# Two helices and a loop: a minibinder against an EthD domain

The starting design is a 65-residue minibinder, two helices joined by a long loop, modelled against an EthD domain-containing protein from Alphaproteobacteria. Both helices rest on a helical stretch of the target, and the loop runs alongside a neighbouring target loop.

Target sequence: MVKLTYIIFPRPDLDREEARRRWMEDHGALMEKHAATLRVARYVQTPHVADPLEEVMASARGIECRSPLGMAEIYWASREDLEFSFQDRDGRRAYRELVEDEKRFATATLSPWLGSEREVIAHGAGA

Starting binder: SALRERLRELTLEIIAVLEGYLPPDPAPEASGEFAPYAGIDREQFHRVWDEVSAQIDEVNRRLAQ

Here is the predicted structure of the unmutated complex.
Amino acid sequence: MVKLTYIIFPRPDLDREEARRRWMEDHGALMEKHAATLRVARYVQTPHVADPLEEVMASARGIECRSPLGMAEIYWASREDLEFSFQDRDGRRAYRELVEDEKRFATATLSPWLGSEREVIAHGAGA
Amino acid sequence: SALRERLRELTLEIIAVLEGYLPPDPAPEASGEFAPYAGIDREQFHRVWDEVSAQIDEVNRRLAQ
């Protein structure tokens, strides 16, 4: 599988709970609606939960502790499926809809990271 | 083939147009061939997206012959 990762920051003019709802509920549903067209095999949202430990770690590294909305992880079975999703006319229509929806809650997305997972420690089945 | 290479180039371009329209990195380091797409506005996005899409559709049509 190929994974694309984004870290998303909320619009400062929105209440954070509304931005979170737009991202997790509205955008999540829109991705689910278009997943087959885009050949997306898996889509995972990890909402950020503020924790004082993050402030300790950031301070110790000499960096500012950030407050993203969360992280999105998008999976395709292959690089070819990712490329097909943009080559396909219906795929491009879906991407246009998704990016316009992104503007409704996000002010910034950090650096795209494209990679493949190596699961070193598997989480227990059925949990 | 020349058509498959053109499709690859257009695929990179349409990806770059999408990425350039996404909400920007707070401290972006813009360089390279596709840097001109960084931070394009809504009208520019739709215009360029439609232009590149039409070229992809034409290449796909020719590949299907």
């Amino acid at each position: 599988m190929v994974k694309l990762t984004y870290i998303i920051f909320p619009r400062p003019d929105l209440d954070r709970e509304e931005a979170r709802r737009r991202w997790m509920e509205d955008h999540g549903a829109l991705m689910e609606k278009h997943a087959a067209t885009l050949r997306v095999a898996r889509y995972v949202q990890t909402p950020h939960v503020a924790d004082p430990l993050e402030e300790v770690m950031a301070s110790a590294r000499g960096i500012e502790c950030r407050s993203p909305l969360g992280m999105a992880e998008i999976y395709w079975a292959s690089r070819e499926d990712l490329e097909f999703s943009f080559q396909d006319r219906d795929g491009r229509r879906a991407y246009r809809e998704l990016v316009e929806d992104e503007k409704r809650f996000a002010t910034a997305t950090l650096s795209p990271w494209l990679g493949s997972e190596r699961e070193v420690i598997a989480h227990g089945a059925g949990a | 083939s020349a058509l498959r290479e053109r499709l690859r180039e257009l695929t990179l371009e349409i990806i770059a147009v999408l990425e350039g329209y996404l909400p920007p990195d707070p401290a972006p380091e813009a360089s390279g061939e596709f840097a001109p797409y960084a931070g394009i506005d809504r009208e520019q996005f739709h215009r360029v997206w439609d232009e590149v899409s039409a070229q992809i559709d034409e290449v796909n049509r020719r590949l299907a012959q």

Every structure and binding effect described here is computed, with nothing measured at the bench.

In the middle of the interface, the binder's I14, I15, L18, F45 and W49 cover a hydrophobic strip formed by the target's F86, Y95 and V99. Salt bridges line this strip: binder D57 pairs with target R89 and R92, binder D50 with target R96, and binder R42 with target E100. Each variant is made from the best design so far, called the parent, and compared with it. Mutations are always in the binder.

## The faces of the two helices

D57H, near the end of helix 2, comes out far behind in the prediction. The parent's aspartate forms salt bridges with the target's R89 and R92, while histidine is mostly uncharged at neutral pH. Losing the negative charge is a likely cause, although the variant cannot be placed reliably on the target, so its contacts are unknown.

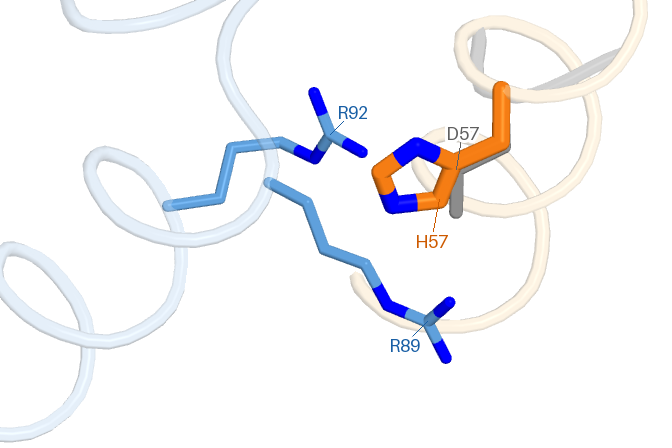
D57H, overlaid on the parent's pose near target R89 and R92, with the old side chain in gray, the new one in orange and target residues in blue. Here and below, any dashes link polar atoms that lie close in one sampled model; the text follows the consensus of the predictions, so the two can differ.

L18I, in helix 1, falls behind the parent. The leucine nestles among the target's F86, Y95 and V99. Isoleucine is the same size and similarly hydrophobic, but it branches closer to the backbone, which may fit this spot or the helix less well. The modelled placement is too uncertain to confirm either idea.

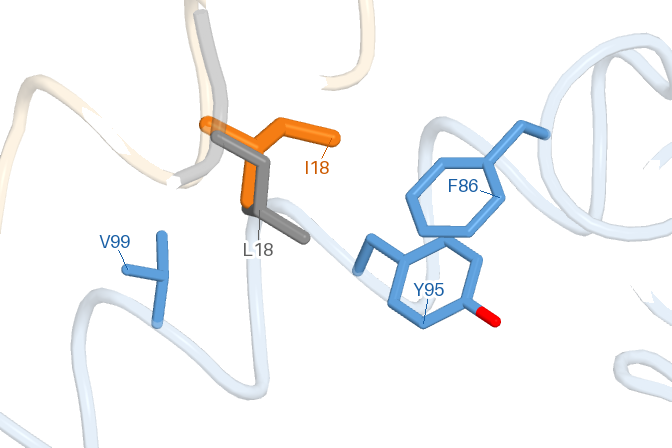
L18I beside the target's F86, Y95 and V99.

E19L/V48L, with a mutation in each helix, comes out far ahead in the prediction and becomes the parent. Binder E19 donates no hydrophobic cover but hydrogen-bonds to the target's Y6, whereas L19 only grazes target P112. Position 48 has no lasting target contact as either valine or leucine. The contacts do not explain so large a gain. Leucine's liking for helices might help the binder hold its shape, but neither mutation can be credited separately.

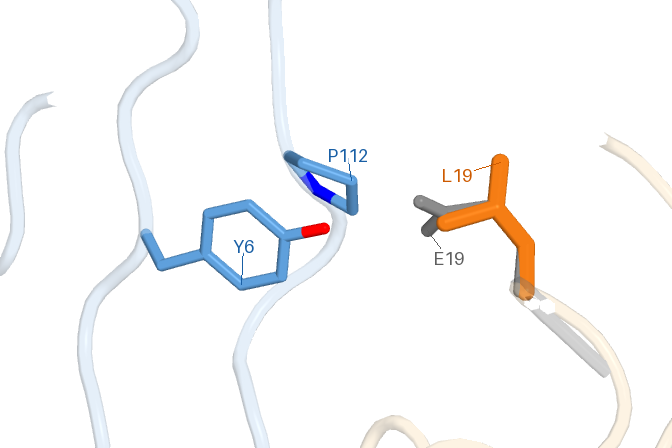
E19L with the target's Y6 and P112.

With F45T in helix 2, the prediction drops far behind the new parent. The phenylalanine ring lies against the target's V99, while the small, polar threonine makes no stable contact. Other contacts disappear too: binder T11 against target E83, binder H46 against target E100, and the backbone hydrogen bond from binder P23 to target T109. The ring may therefore help seat the whole binder.

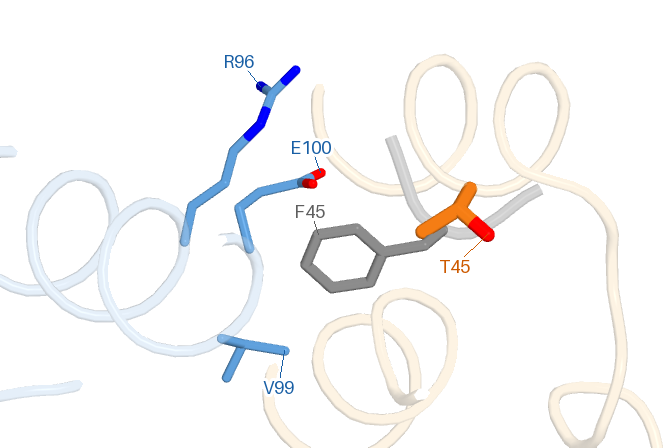
F45T near the target's R96, V99 and E100.

## The loop and the polar rim

D25F/R42H, changing the loop and helix 2, comes out behind. Binder D25 only skims the target's T109 and L110 in this parent, whereas F25 settles against target F9 and A108 and forms a backbone hydrogen bond with T109. Meanwhile, binder R42's packing and salt bridge with target E100 shrink to a hydrogen bond from histidine. The lost charge pair may outweigh the new loop contacts, but either mutation could be responsible.

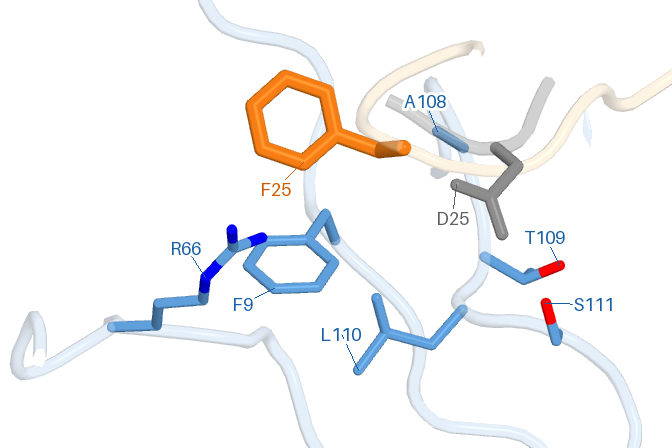
D25F among the target's F9, R66, A108, T109, L110 and S111.

D57N, in helix 2, lands far behind in the prediction. In the current parent, the aspartate forms a salt bridge with the target's R92; the variant yields no trustworthy arrangement of the complex. Asparagine keeps nearly the same shape and can still hydrogen-bond, but it is neutral. Together with D57H, this points to charge as the property that matters here.

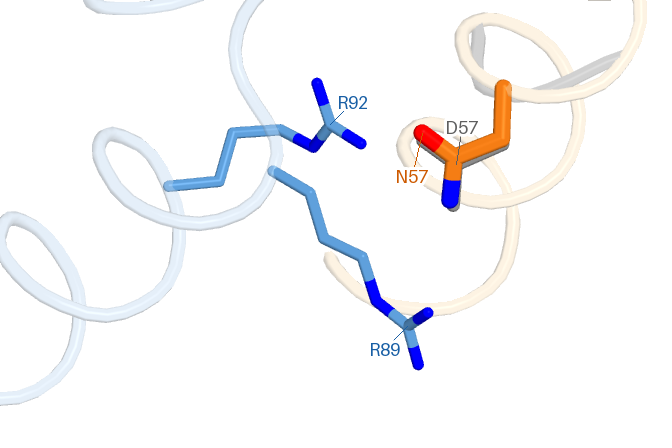
D57N, overlaid on the parent's pose, with target R89 and R92.

Y21F, toward the end of helix 1, comes out about level with the parent, which is retained. Removing the hydroxyl removes a hydrogen bond to the target's E100, and packing against that glutamate goes as well. The ring still covers target V99 and K103, the backbone still bonds to K103, and binder D25 gains a backbone hydrogen bond with target T109. The hydroxyl seems dispensable.

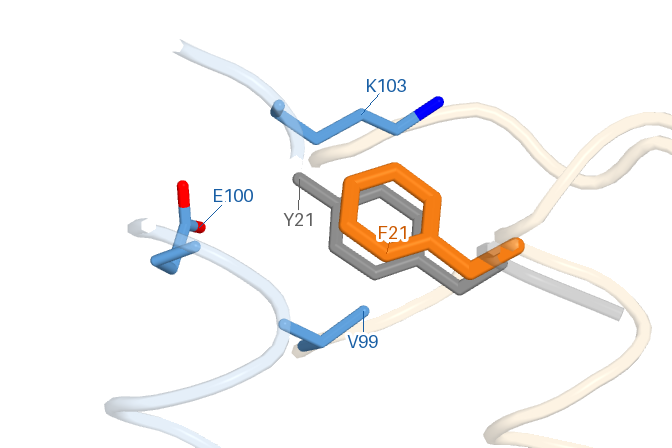
Y21F alongside the target's V99, E100 and K103.

T11R/P24Y, in helix 1 and the loop, leaves the prediction about where it was and is not carried forward. Arginine keeps threonine's contacts with the target's E83 and Q87 and adds a salt bridge to E83. Tyrosine leans on target S111 and P112, where proline only brushed A108 and T109.

Elsewhere, binder D25 and N60 gain hydrogen bonds to target T109 and Q87, respectively, but binder L18 loses its packing with target Y95, as does binder W49 with target F86. Gains at the rim may be offset by losses in the middle.

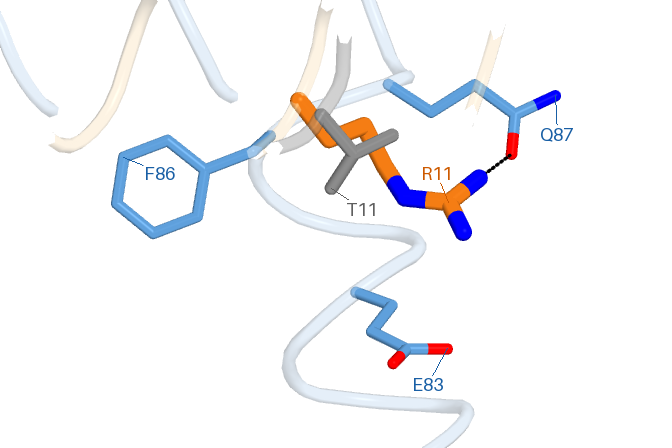
T11R with the target's E83, F86 and Q87.

P23S, at the start of the loop, comes out ahead in the prediction and joins E19L/V48L in the parent. The proline's backbone hydrogen-bonds to that of the target's T109, while serine has no persistent target contact, so the contacts offer no explanation. Proline restricts the backbone, and one possibility is that serine lets the chain leave helix 1 with less strain.

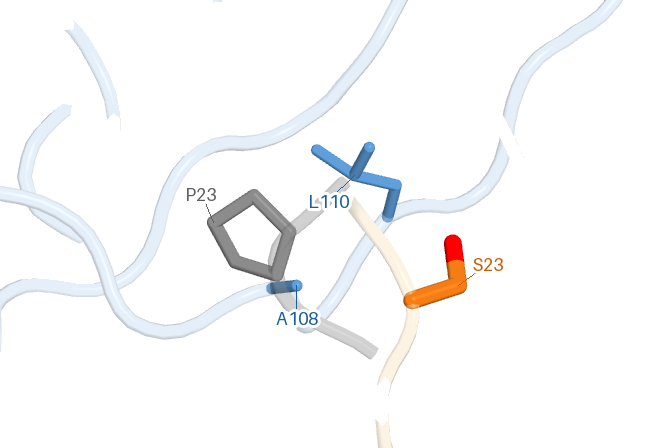
P23S near target A108 and L110, with the old binder overlaid on the new pose.

Next door in the loop, P24V finishes roughly even with this parent, and the proline stays. Valine keeps the contact with the target's A108 and also reaches T107. A little more contact with this target loop appears to add little to predicted binding.

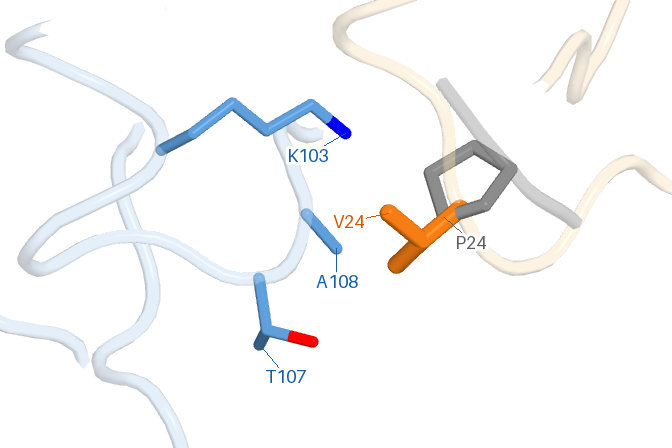
P24V beside the target's K103, T107 and A108.

## Hydrophobic side chains in the helices and loop

R42A/F45D, both in helix 2, comes out far behind. Alanine gives up the arginine's packing and salt bridge with the target's E100. Aspartate trades the ring's contact with target V99 for a salt bridge to R96. Binder H46 also loses its packing against target R96 and its hydrogen bond to E100, and binder T11 no longer rests on target E83.

The new salt bridge evidently cannot make up the difference. F45T suggests that losing the ring could account for much of the drop, though this pair does not separate the two effects.

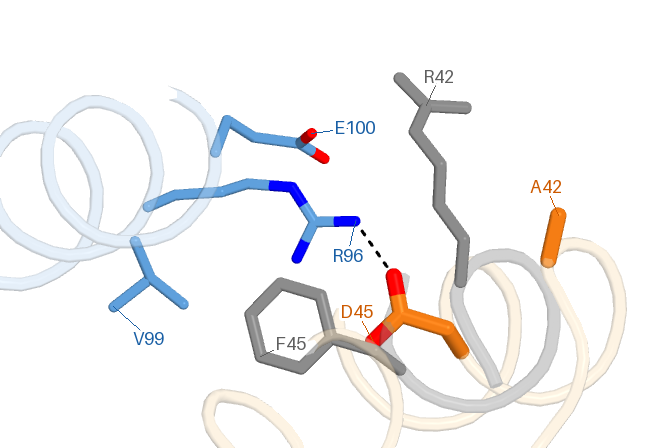
R42A/F45D with the target's R96, V99 and E100.

The prediction is essentially unchanged by I56V, late in helix 2, so the parent stands. Valine is one carbon smaller than isoleucine but sits against the same target residues, Q87 and R92. That extra carbon does not seem necessary.

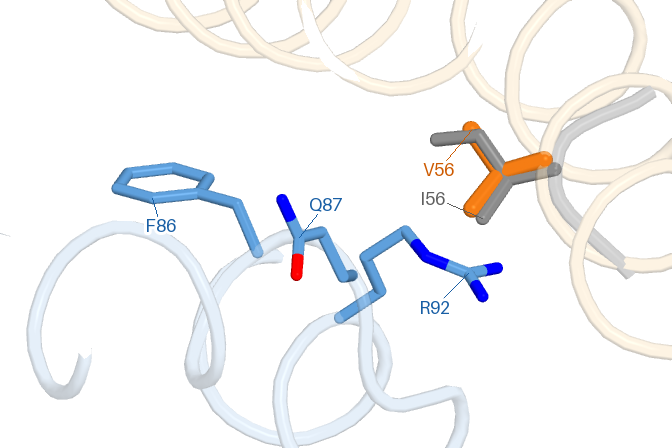
I56V near the target's F86, Q87 and R92.

I15M, in helix 1, also comes out about level and is not kept. Isoleucine touches the target's F86, and the longer, more flexible methionine preserves that contact while extending to E83. Either hydrophobic side chain seems adequate to cover this part of the aromatic ring.

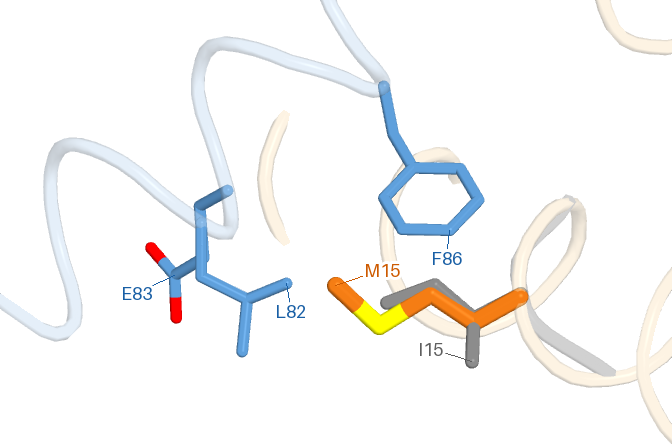
I15M with the target's L82, E83 and F86.

P24A/P36I replaces two loop prolines and roughly ties with the parent, which stays in place. At position 24, contact with the target's A108 gives way to a backbone hydrogen bond with T107. Position 36 has no lasting target contact before or after. The loop appears to manage without the stiffness of these prolines.

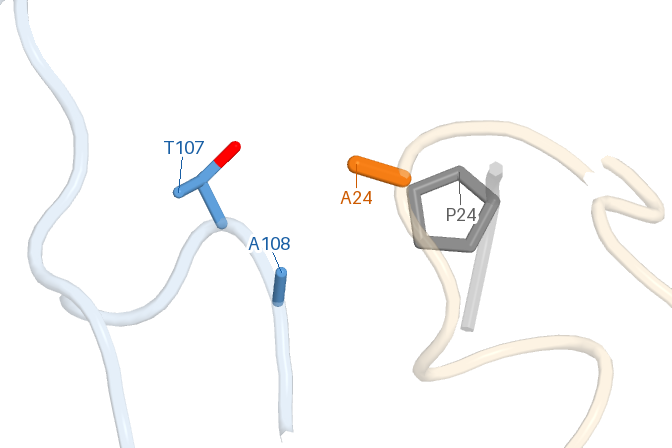
P24A beside the target's T107 and A108.

## Around the target's Q87 and R92, and along the loop

D57E, in helix 2, comes out on a par with the parent and is not adopted. Aspartate here forms salt bridges with the target's R89 and R92. The longer glutamate keeps the bridge to R92 and lies against R89. Set beside histidine and asparagine, it suggests that this position needs a negative charge but allows some freedom in length.

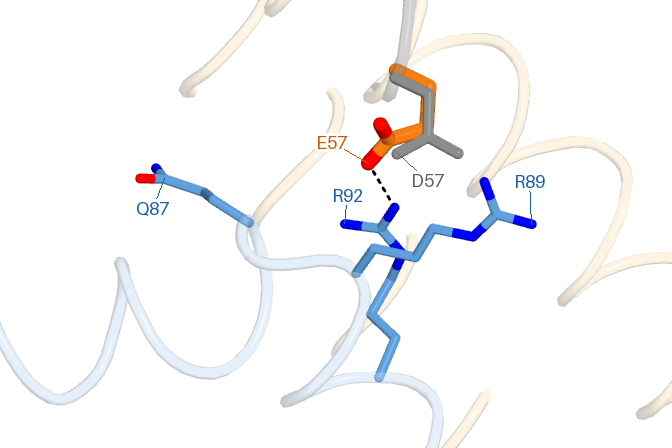
D57E with the target's Q87, R89 and R92.

I14V/S53G shortens a residue in each helix and makes little difference to the prediction, leaving the parent as it is. Valine keeps isoleucine's contact with the target's F86 but no longer reaches R92. Serine's packing and hydrogen bond with target R92 are replaced by a hydrogen bond from the glycine backbone, and binder W49 gains one to R92's backbone. These new bonds may compensate for the trimmed side chains.

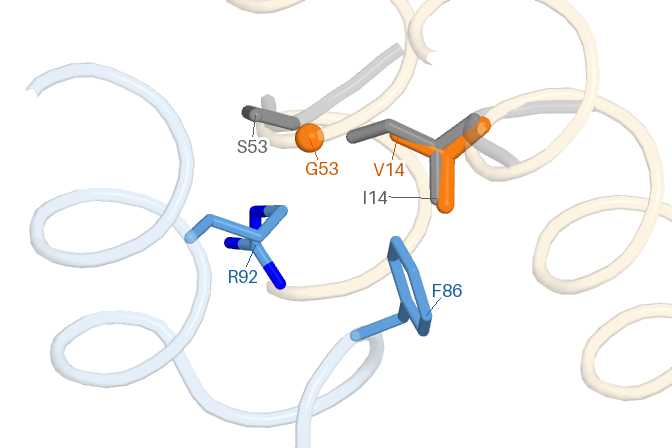
I14V/S53G next to the target's F86 and R92.

In the loop, P24G comes out about even and is set aside. Proline rests against the target's A108, while glycine makes only glancing contact with T107. Tyrosine, valine, alanine and glycine have now all appeared here in variants that match their parents, suggesting that this side chain matters little.

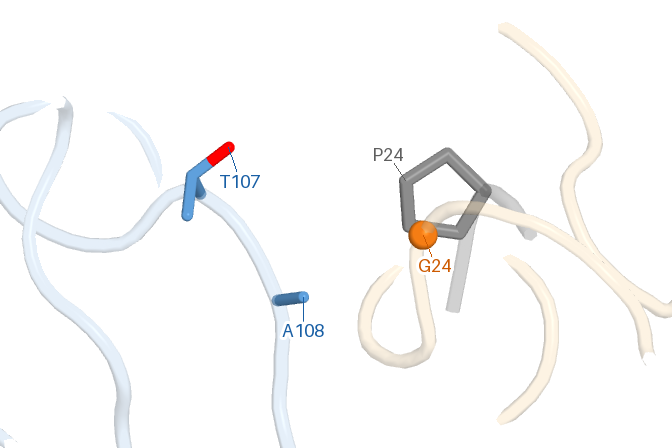
P24G near the target's T107 and A108.

T11A, in helix 1, puts the design behind in the prediction. Threonine fits against the target's E83 and Q87 and hydrogen-bonds to Q87, which alanine scarcely reaches. Binder R42 also loses its packing against target E100. Since arginine preserves threonine's contacts in the level T11R/P24Y variant, the position seems to favor a side chain with enough reach and a hydrogen-bonding group.

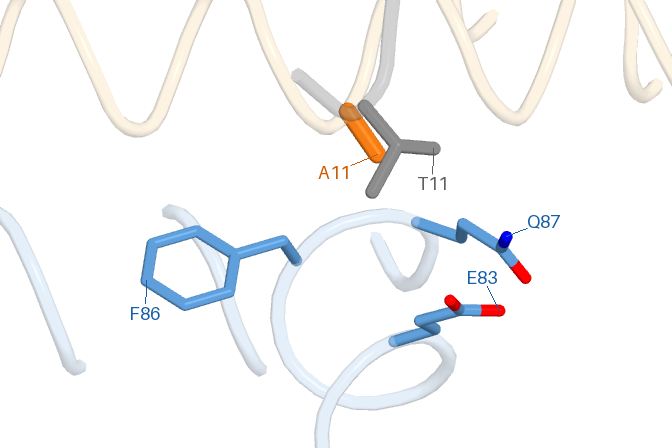
T11A with the target's E83, F86 and Q87.

S53D/D57E, a turn apart on helix 2, comes out about level, and the parent is unchanged. Binder D53 replaces serine's hydrogen bond and packing with a salt bridge to the target's R92. Binder E57 also bridges to R92, and touches target R89 where aspartate had a salt bridge. However, binder L18 and W49 both lose contact with target F86. As D57E alone is level too, the extra acid seems to bring no net benefit.

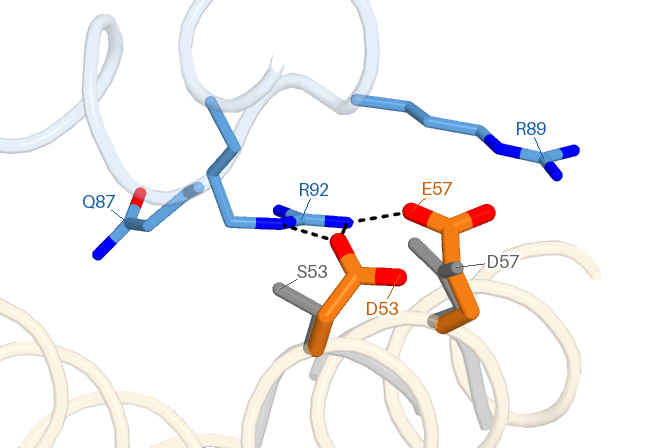
S53D/D57E beside the target's Q87, R89 and R92.

## The whole interface

The best design carries E19L/P23S/V48L. It comes out far ahead of the start in the prediction, with a confidently modelled interface.

Final binder: SALRERLRELTLEIIAVLLGYLSPDPAPEASGEFAPYAGIDREQFHRLWDEVSAQIDEVNRRLAQ

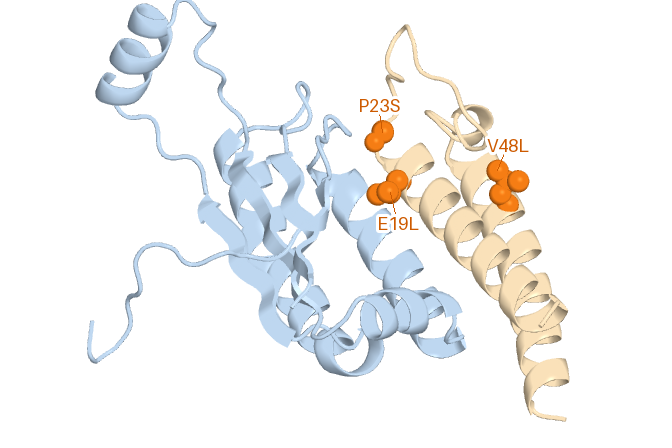
The final complex, with the target in pale blue, the binder in pale orange and side chains that differ from the start as orange spheres.

None of the three new residues holds a steady contact with the target. Any benefit probably comes through the binder's own shape, and the shares of L19 and L48 remain unresolved.

The predictions favor hydrophobic cover over the target's F86, Y95 and V99, particularly leucine at binder position 18 and phenylalanine at 45. Binder W49 also lies on this strip, though it is never varied. Position 21 accepts tyrosine or phenylalanine, and the conservative swaps at 14, 15 and 56 are tolerated.

Around that strip, the predictions favor an acid at binder position 57 facing the target's R89 and R92, and a side chain at 11 that can hydrogen-bond to target Q87. Arginine at 42, opposite target E100, looks worth keeping, although it is only changed alongside other mutations. In the binder's loop, serine is preferred to proline at 23, while 24 is permissive.

The changes to avoid, by these predictions, are neutralizing position 57, putting a small polar or acidic residue at 45, using isoleucine at 18 and trimming 11 to alanine. Extra contacts at the rim do not reliably improve predicted binding, so preserving the hydrophobic centre and its neighbouring charge pairs comes first.